# Side-chain replacements in a minibinder for an AA1-like domain protein

The target was an AA1-like domain-containing protein from leotiomyceta.

Target sequence: MKFLAAAAATSTLFTSALAAPGACRNNYSPPPPNDTDGSVFQIKDFSVRKLNGKDISNVSFRILATNGGTLDFQCIPYNPATDAATTNFVPGQVYFCGKDSSLSFSYTPKHDDQKQNELWLWQTITQEQVYAGHVDFDDPICRAGGAGRDDLICDVPQIVDLFVTVEKAS

Starting binder sequence: MSEELYKEVKEKAKKLLREVKEEGGEDSEKARFEVRTVIYILMVKYGISPGDASKIVKEAWNEV

In silico complex, binder last:
């Protein structure tokens, strides 16, 4: 039984690594930054929702591998108590990107002491290996969201390239 | 969370935050990043929520 199941699941060593991408989970963690560009994430579709036009209700973005992989997953400010994204986002608070995610983030909009918006990422490889980095960027472009008179959806334009280089933080 | 776990997490937080203050406690941007990294470490190491980790770190920061 074990040999037959193993042979079917691992028909060659060439295919088992390809089964590791986080496409089905959207939370696959890229390898740690050693000496390759595999430690660089691209951020796409960064969006902030402000239902009252002032306070952030939600944040959402995609994290993509840049090391030749095909990883692409949605990061949300996951609340394990509700098994869903928070609806009361707290700037600067660290959130898991999703259920059982090895990636987490923090977002802080610019303010008097901070000249740009900051997106910070943390990645856990093992309980003893944590990697982190951030990217600073200019204000997203806001448009009416439609859920009320003050509702705003603010997006980073697709022409803007955002990259986060992570390095060992623990 | 249990009282035993809370005490353990808070003592770990204090240890990490003393290192943060020693390395550059006056650089507010660097300090914010390192404090949030401590929050993340506690979330992962102890399996606690972001809110609990943040609260414990805030308390520990004021005590170190």
């Amino acid at each position: 039984m074990k040999f037959l199941a193993a042979a079917a699941a691992t028909s060659t060593l060439f295919t088992s690594a390809l089964a590791a991408p986080g496409a089905c989970r959207n939370n696959y963690s890229p390898p740690p930054p050693n000496d390759t560009d595999g430690s660089v994430f691209q951020i796409k579709d960064f969006s902030v929702r402000k239902l009252n036009g002032k306070d952030i209700s939600n944040v959402s973005f995609r994290i993509l591998a840049t090391n030749g992989g095909t990883l692409d997953f949605q990061c949300i400010p996951y609340n394990p108590a509700t098994d869903a994204a928070t609806t009361n986002f707290v700037p600067g608070q660290v959130y898991f990107c999703g259920k059982d995610s090895s990636l987490s983030f923090s977002y802080t909009p610019k303010h008097d002491d901070q000249k740009q918006n900051e997106l910070w990422l943390w990645q856990t490889i093992t309980q003893e290996q944590v990697y982190a980095g951030h990217v600073d960027f200019d204000d997203p472009i806001c448009r009416a969201g439609g859920a009320g008179r003050d509702d705003l959806i603010c997006d980073v334009p697709q022409i803007v390239d955002l990259f986060v280089t992570v390095e060992k933080a623990s | 969370m249990s009282e035993e776990l809370y005490k353990e997490v808070k003592e770990k937080a204090k240890k990490l935050l003393r290192e943060v203050k020693e390395e550059g406690g006056e650089d507010s941007e660097k300090a914010r990043f390192e404090v949030r990294t401590v929050i993340y470490i506690l979330m992962v190491k102890y399996g606690i929520s972001p809110g609990d980790a943040s609260k414990i770190v805030k308390e520990a920061w004021n005590e170190v």

All structures and binding outcomes here are predictions from modeled interfaces, not measurements.

## E to W at position 29, F to W at 33, Y to R at 40

The first variant replaced E29, F33 and Y40 in the binder's second helix. Their contacts were unknown, because the model could not place the starting design reliably on the target. The variant ranked worse. Its placement was also uncertain, so no contact explained the drop.

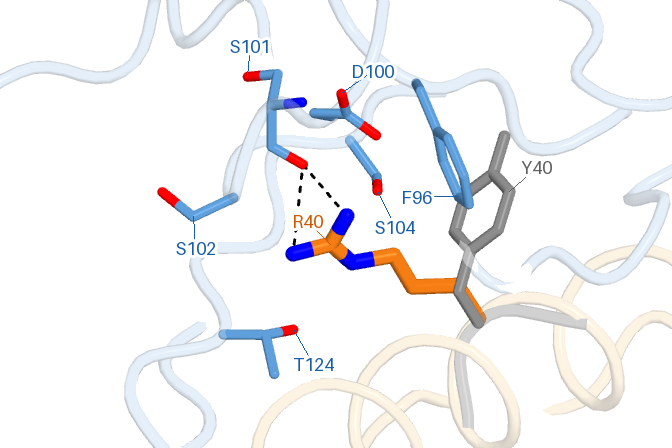
Y to R at position 40 near target F96, D100 and S104, with the old binder laid onto the new pose (old side chain gray, new orange, target residues blue). Dashes in these pictures mark polar contacts in a single prediction; a bond that most other predictions lack is treated as absent in the text.

## R to T at position 36

The binder's R36, with no known partner, gave way to a short, uncharged threonine. This was predicted to weaken binding. Length or charge may have mattered, but there was no dependable structure to check.

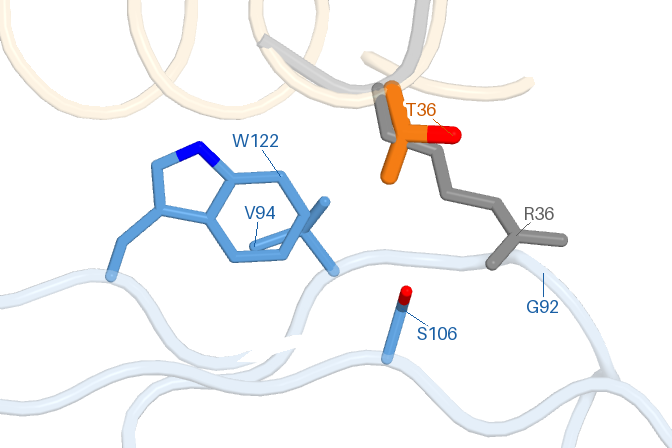
R to T at position 36 near target V94, S106 and W122, with the old binder overlaid on the new pose.

## R to K at position 36

Lysine at the same position retained the positive charge and much of the reach. The variant ranked about level with the start and was not kept. Its contacts remained uncertain, though the contrast with threonine suggested some value in a long, positive side chain.

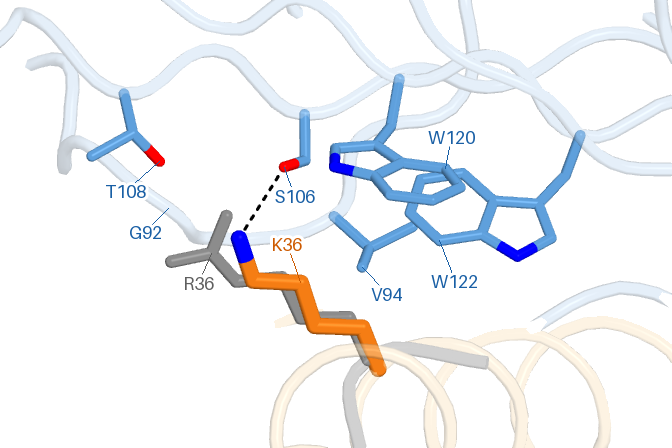
R to K at position 36 near target S106, W120 and W122.

## M to I at position 43

The binder's flexible M43, its contacts likewise unknown, became a branched isoleucine. The variant was probably less likely to bind, by the model. No clear binding geometry emerged to say why.

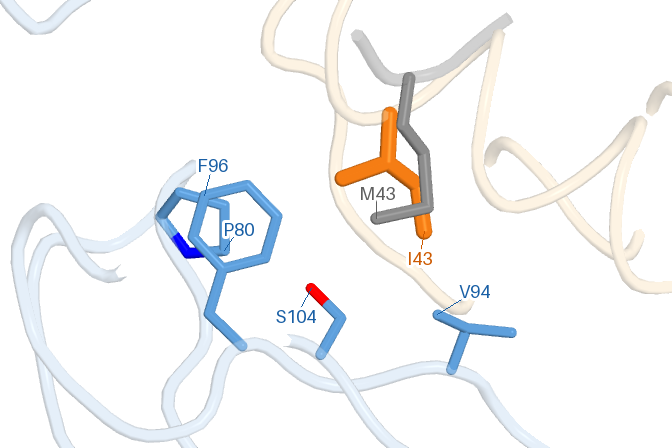
M to I at position 43 near target P80, V94 and F96.

## R to L at positions 32 and 36, Y to T at 40

These replacements removed two positive charges and an aromatic ring from the binder, none with established contacts. The combination underperformed in silico. It had no settled placement either, and the start remained the best design so far.

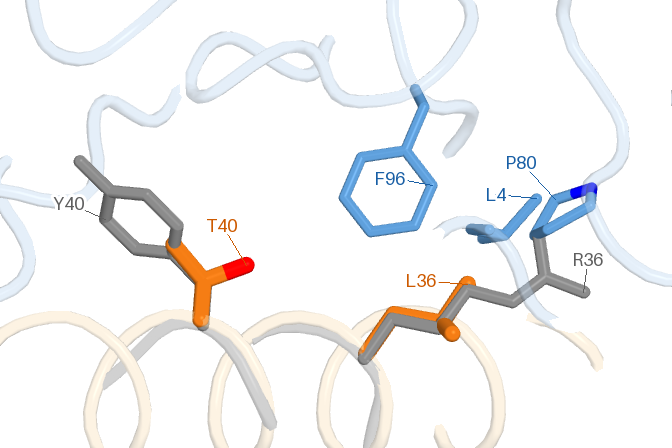
R to L at position 36 and Y to T at 40 near target L4, P80 and F96, with the old binder overlaid on the new pose.

## F to T at position 33, V to R at 44, P to Y at 50

This variant changed the binder's F33 and V44 in the second helix and P50 in the third, all without known partners. It ranked far better and became the best design so far.

The binder now had a defined position. Its T33 rested against target W120, and its Y50 against target Q93 and V94. Its R44 lay along target F96 and S102, hydrogen bonding to S104 and to the backbone of S101 and S102. Arginine plausibly suited this spot because it can reach a loop and donate hydrogen bonds, which valine's side chain cannot. Still, the three replacements came together, so none could take sole credit.

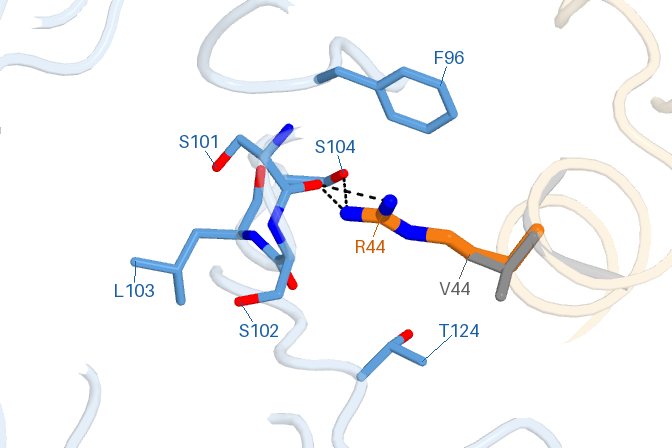
V to R at position 44 near target F96, S101, S102 and S104.

## Y to M at position 40

The binder's Y40 touched target V94, S104, W122 and V130 and hydrogen bonded to T124, including its backbone. Replacing it with methionine was computed to be favorable, and the change was carried forward.

M40 kept the contacts with V94, W122 and V130, while binder R44 gained one with target T124. A flexible, nonpolar chain may have fitted this greasy patch well enough to outweigh the lost hydrogen bonds.

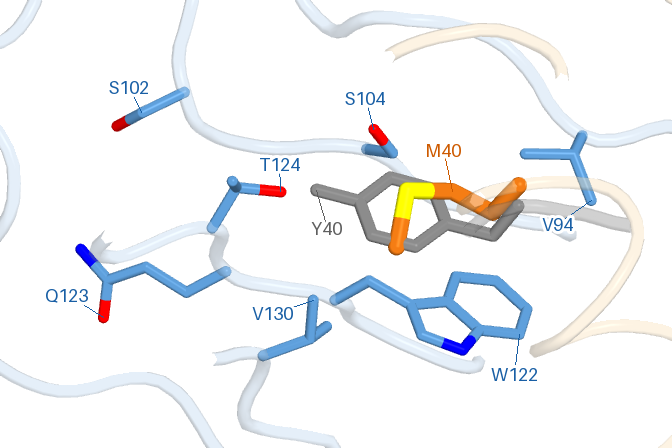
Y to M at position 40 near target V94, W122, T124 and V130.

## T to K at position 37

Lysine replaced the binder's T37, which sat against target W122 and hydrogen bonded to it. Predicted binding weakened sharply, and the model could no longer place the binder reliably. A long, charged side chain probably did not fit where the compact threonine had met the tryptophan.

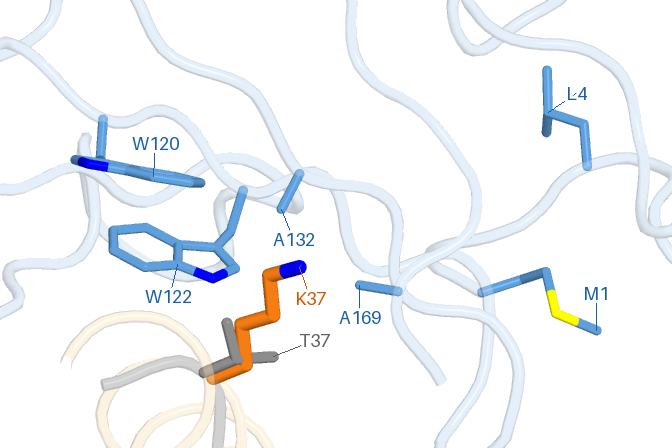
T to K at position 37 near target W120, W122 and A132.

## E to Y at position 34, T to L at 37, Y to E at 50

Of these binder residues, E34 had no consistent partner, T37 engaged target W122, and Y50 touched target Q93 and V94. The variant ranked far worse and lost its defined placement. Leucine could not supply threonine's hydrogen bond, and glutamate lacked tyrosine's broad ring. Either might have hurt, but their effects could not be separated.

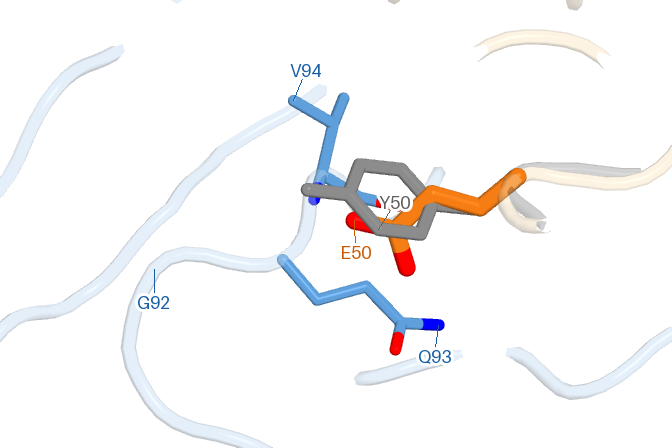
Y to E at position 50 near target G92, Q93 and V94, with the variant overlaid on the earlier pose.

## R to Y at position 36, T to S at 37, M to L at 40

The binder's R36 lay across target W120 and W122, with a hydrogen bond to S106 and a salt bridge to E118. Its T37 and M40 also met target W122, with M40 reaching V94 and V130 too. Replacing all three was computed to be strongly unfavorable.

The binder adopted a different pose. Its Y36 occupied the target patch of V94, S104, W122 and V130 and hydrogen bonded to T124. Its L40 moved to target W120 and W122, and its S37 hydrogen bonded to the backbone of target V94. These contacts apparently did not make up for the old arrangement.

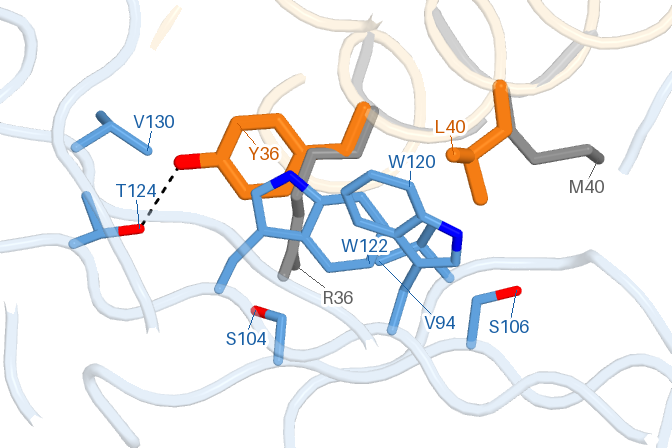
R to Y at position 36 and M to L at 40 near target V94, W120 and W122, with the old binder overlaid on the new pose.

## M to L at position 40

Here only the binder's M40 changed, where it touched target V94, W122 and V130. Leucine outperformed methionine in silico and was kept, suggesting that the previous drop involved the accompanying replacements.

L40 contacted target V94, F96, S104 and W122, and binder T37 picked up target V130. Binder M43 lost touch with target V94, while binder E29 was no longer close to the similarly negative target E118. A snugger fit from the branched side chain and less charge repulsion may both have helped.

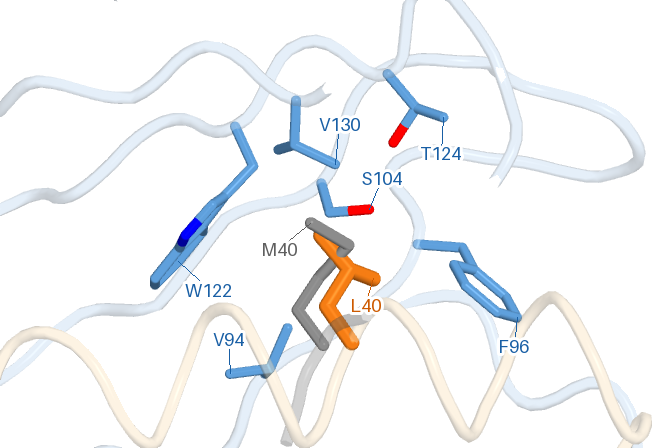
M to L at position 40 near target V94, F96, S104 and W122.

## Y to T at position 50

The binder's Y50, lying against target Q93 and V94, was shortened to threonine. By the model, this variant was far less likely to bind.

T50 still touched Q93 and hydrogen bonded to the backbone of V94. Elsewhere, binder E23 met target K2, binder I41 lost target V130, and binder E29 again approached target E118. The new hydrogen bond seemed a poor trade for the ring's surface.

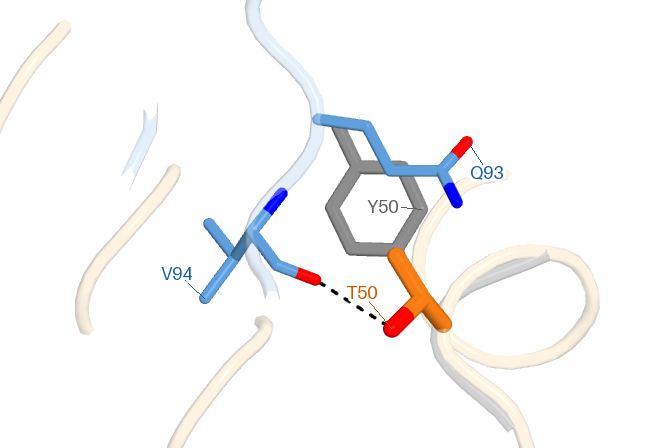
Y to T at position 50 near target Q93 and V94, with the old binder overlaid on the new pose.

## Y to L at position 50

Leucine offered a nonpolar substitute for the same tyrosine beside target Q93 and V94. It ranked far worse, leaving the binder's position uncertain. Together with the threonine result, this suggested that the site favored tyrosine's large, flat ring over hydrophobicity alone.

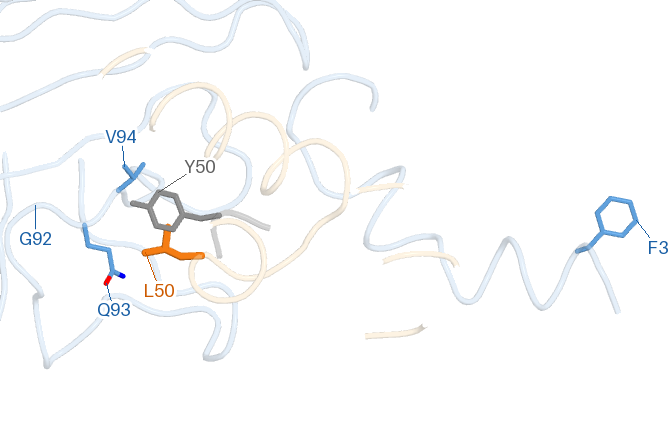
Y to L at position 50 near target G92, Q93 and V94.

## I to W at position 41

The binder's I41, in contact with target V130, became a much larger tryptophan. This was predicted to weaken binding greatly.

W41 leaned against target Q127 and hydrogen bonded to its backbone, but the pose shifted and binder K12 lost its salt bridge to target E128. The extra bulk probably pushed the binder out of alignment.

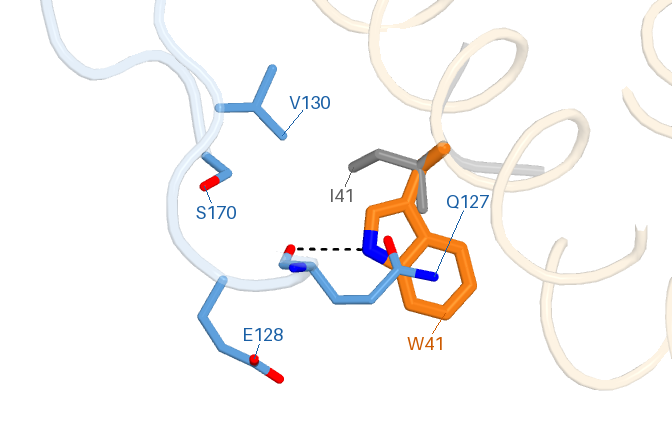
I to W at position 41 near target Q127, E128 and V130.

## R to H at position 32

Histidine replaced the binder's R32, which had no lasting contact with the target. The ranking hardly moved, and arginine stayed. H32 found no regular partner either, which likely explained the indifference.

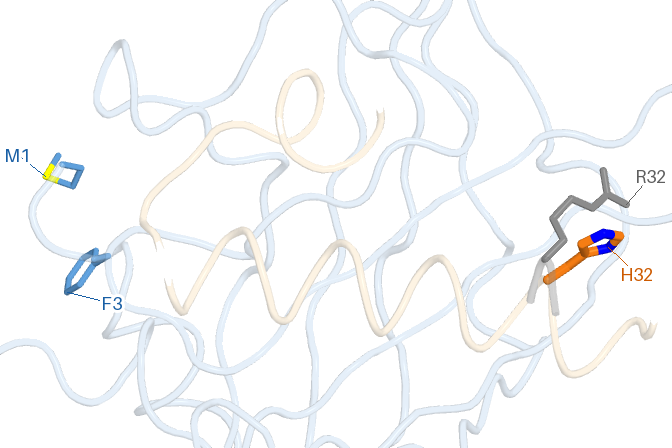
R to H at position 32, shown with target M1 and F3.

## S to D at position 54

S54, in the binder's third helix and without a consistent target partner, became a negatively charged aspartate. Predicted binding was essentially unchanged, and serine stayed. D54 also formed no persistent contact, so its charge presumably mattered little.

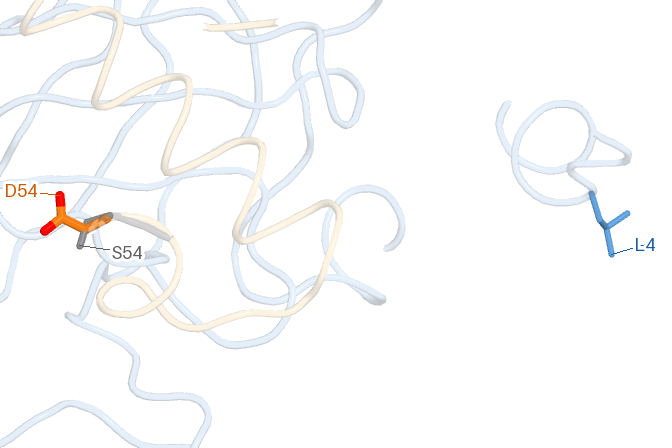
S to D at position 54, shown with target L4.

## The best design and what the target wants

The best design overall carried F to T at position 33, Y to L at 40, V to R at 44 and P to Y at 50. It ranked far better than the start and had a confidently modeled interface.

Final binder sequence: MSEELYKEVKEKAKKLLREVKEEGGEDSEKARTEVRTVILILMRKYGISYGDASKIVKEAWNEV

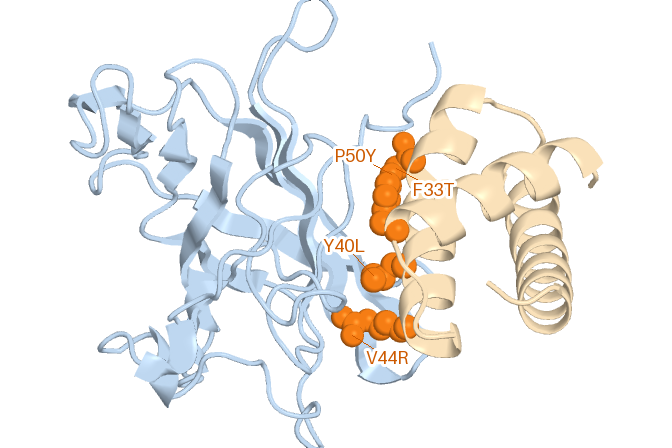
The final complex, with the target pale blue, the binder pale orange and side chains that differ from the start as orange spheres.

The predictions favored a binder helix laid over the target's hydrophobic V94, F96, W120, W122 and V130. At the center, binder position 40 did best with a medium-sized nonpolar side chain: leucine ranked above methionine, and methionine above tyrosine. Beside it, the model preferred a compact, hydrogen-bonding T37 against target W122 and a modestly sized I41 against target V130. Binder T33 and M43 extended this surface to target W120 and F96, respectively.

Long, positive side chains supplied the surrounding polar contacts. Binder R44 reached target S101, S102, S104 and T124, binder R36 reached target S106, and binder K12 paired with target E128, although R44 and K12 were never varied alone. In the binder's third helix, the predictions strongly favored tyrosine at position 50, against target Q93 and V94.

Binder positions 32 and 54 tolerated the replacements tried. The predictions argued against a long, charged residue at 37, a bulky ring at 41 or a smaller, nonaromatic residue at 50, even when the replacement brought a new hydrogen bond.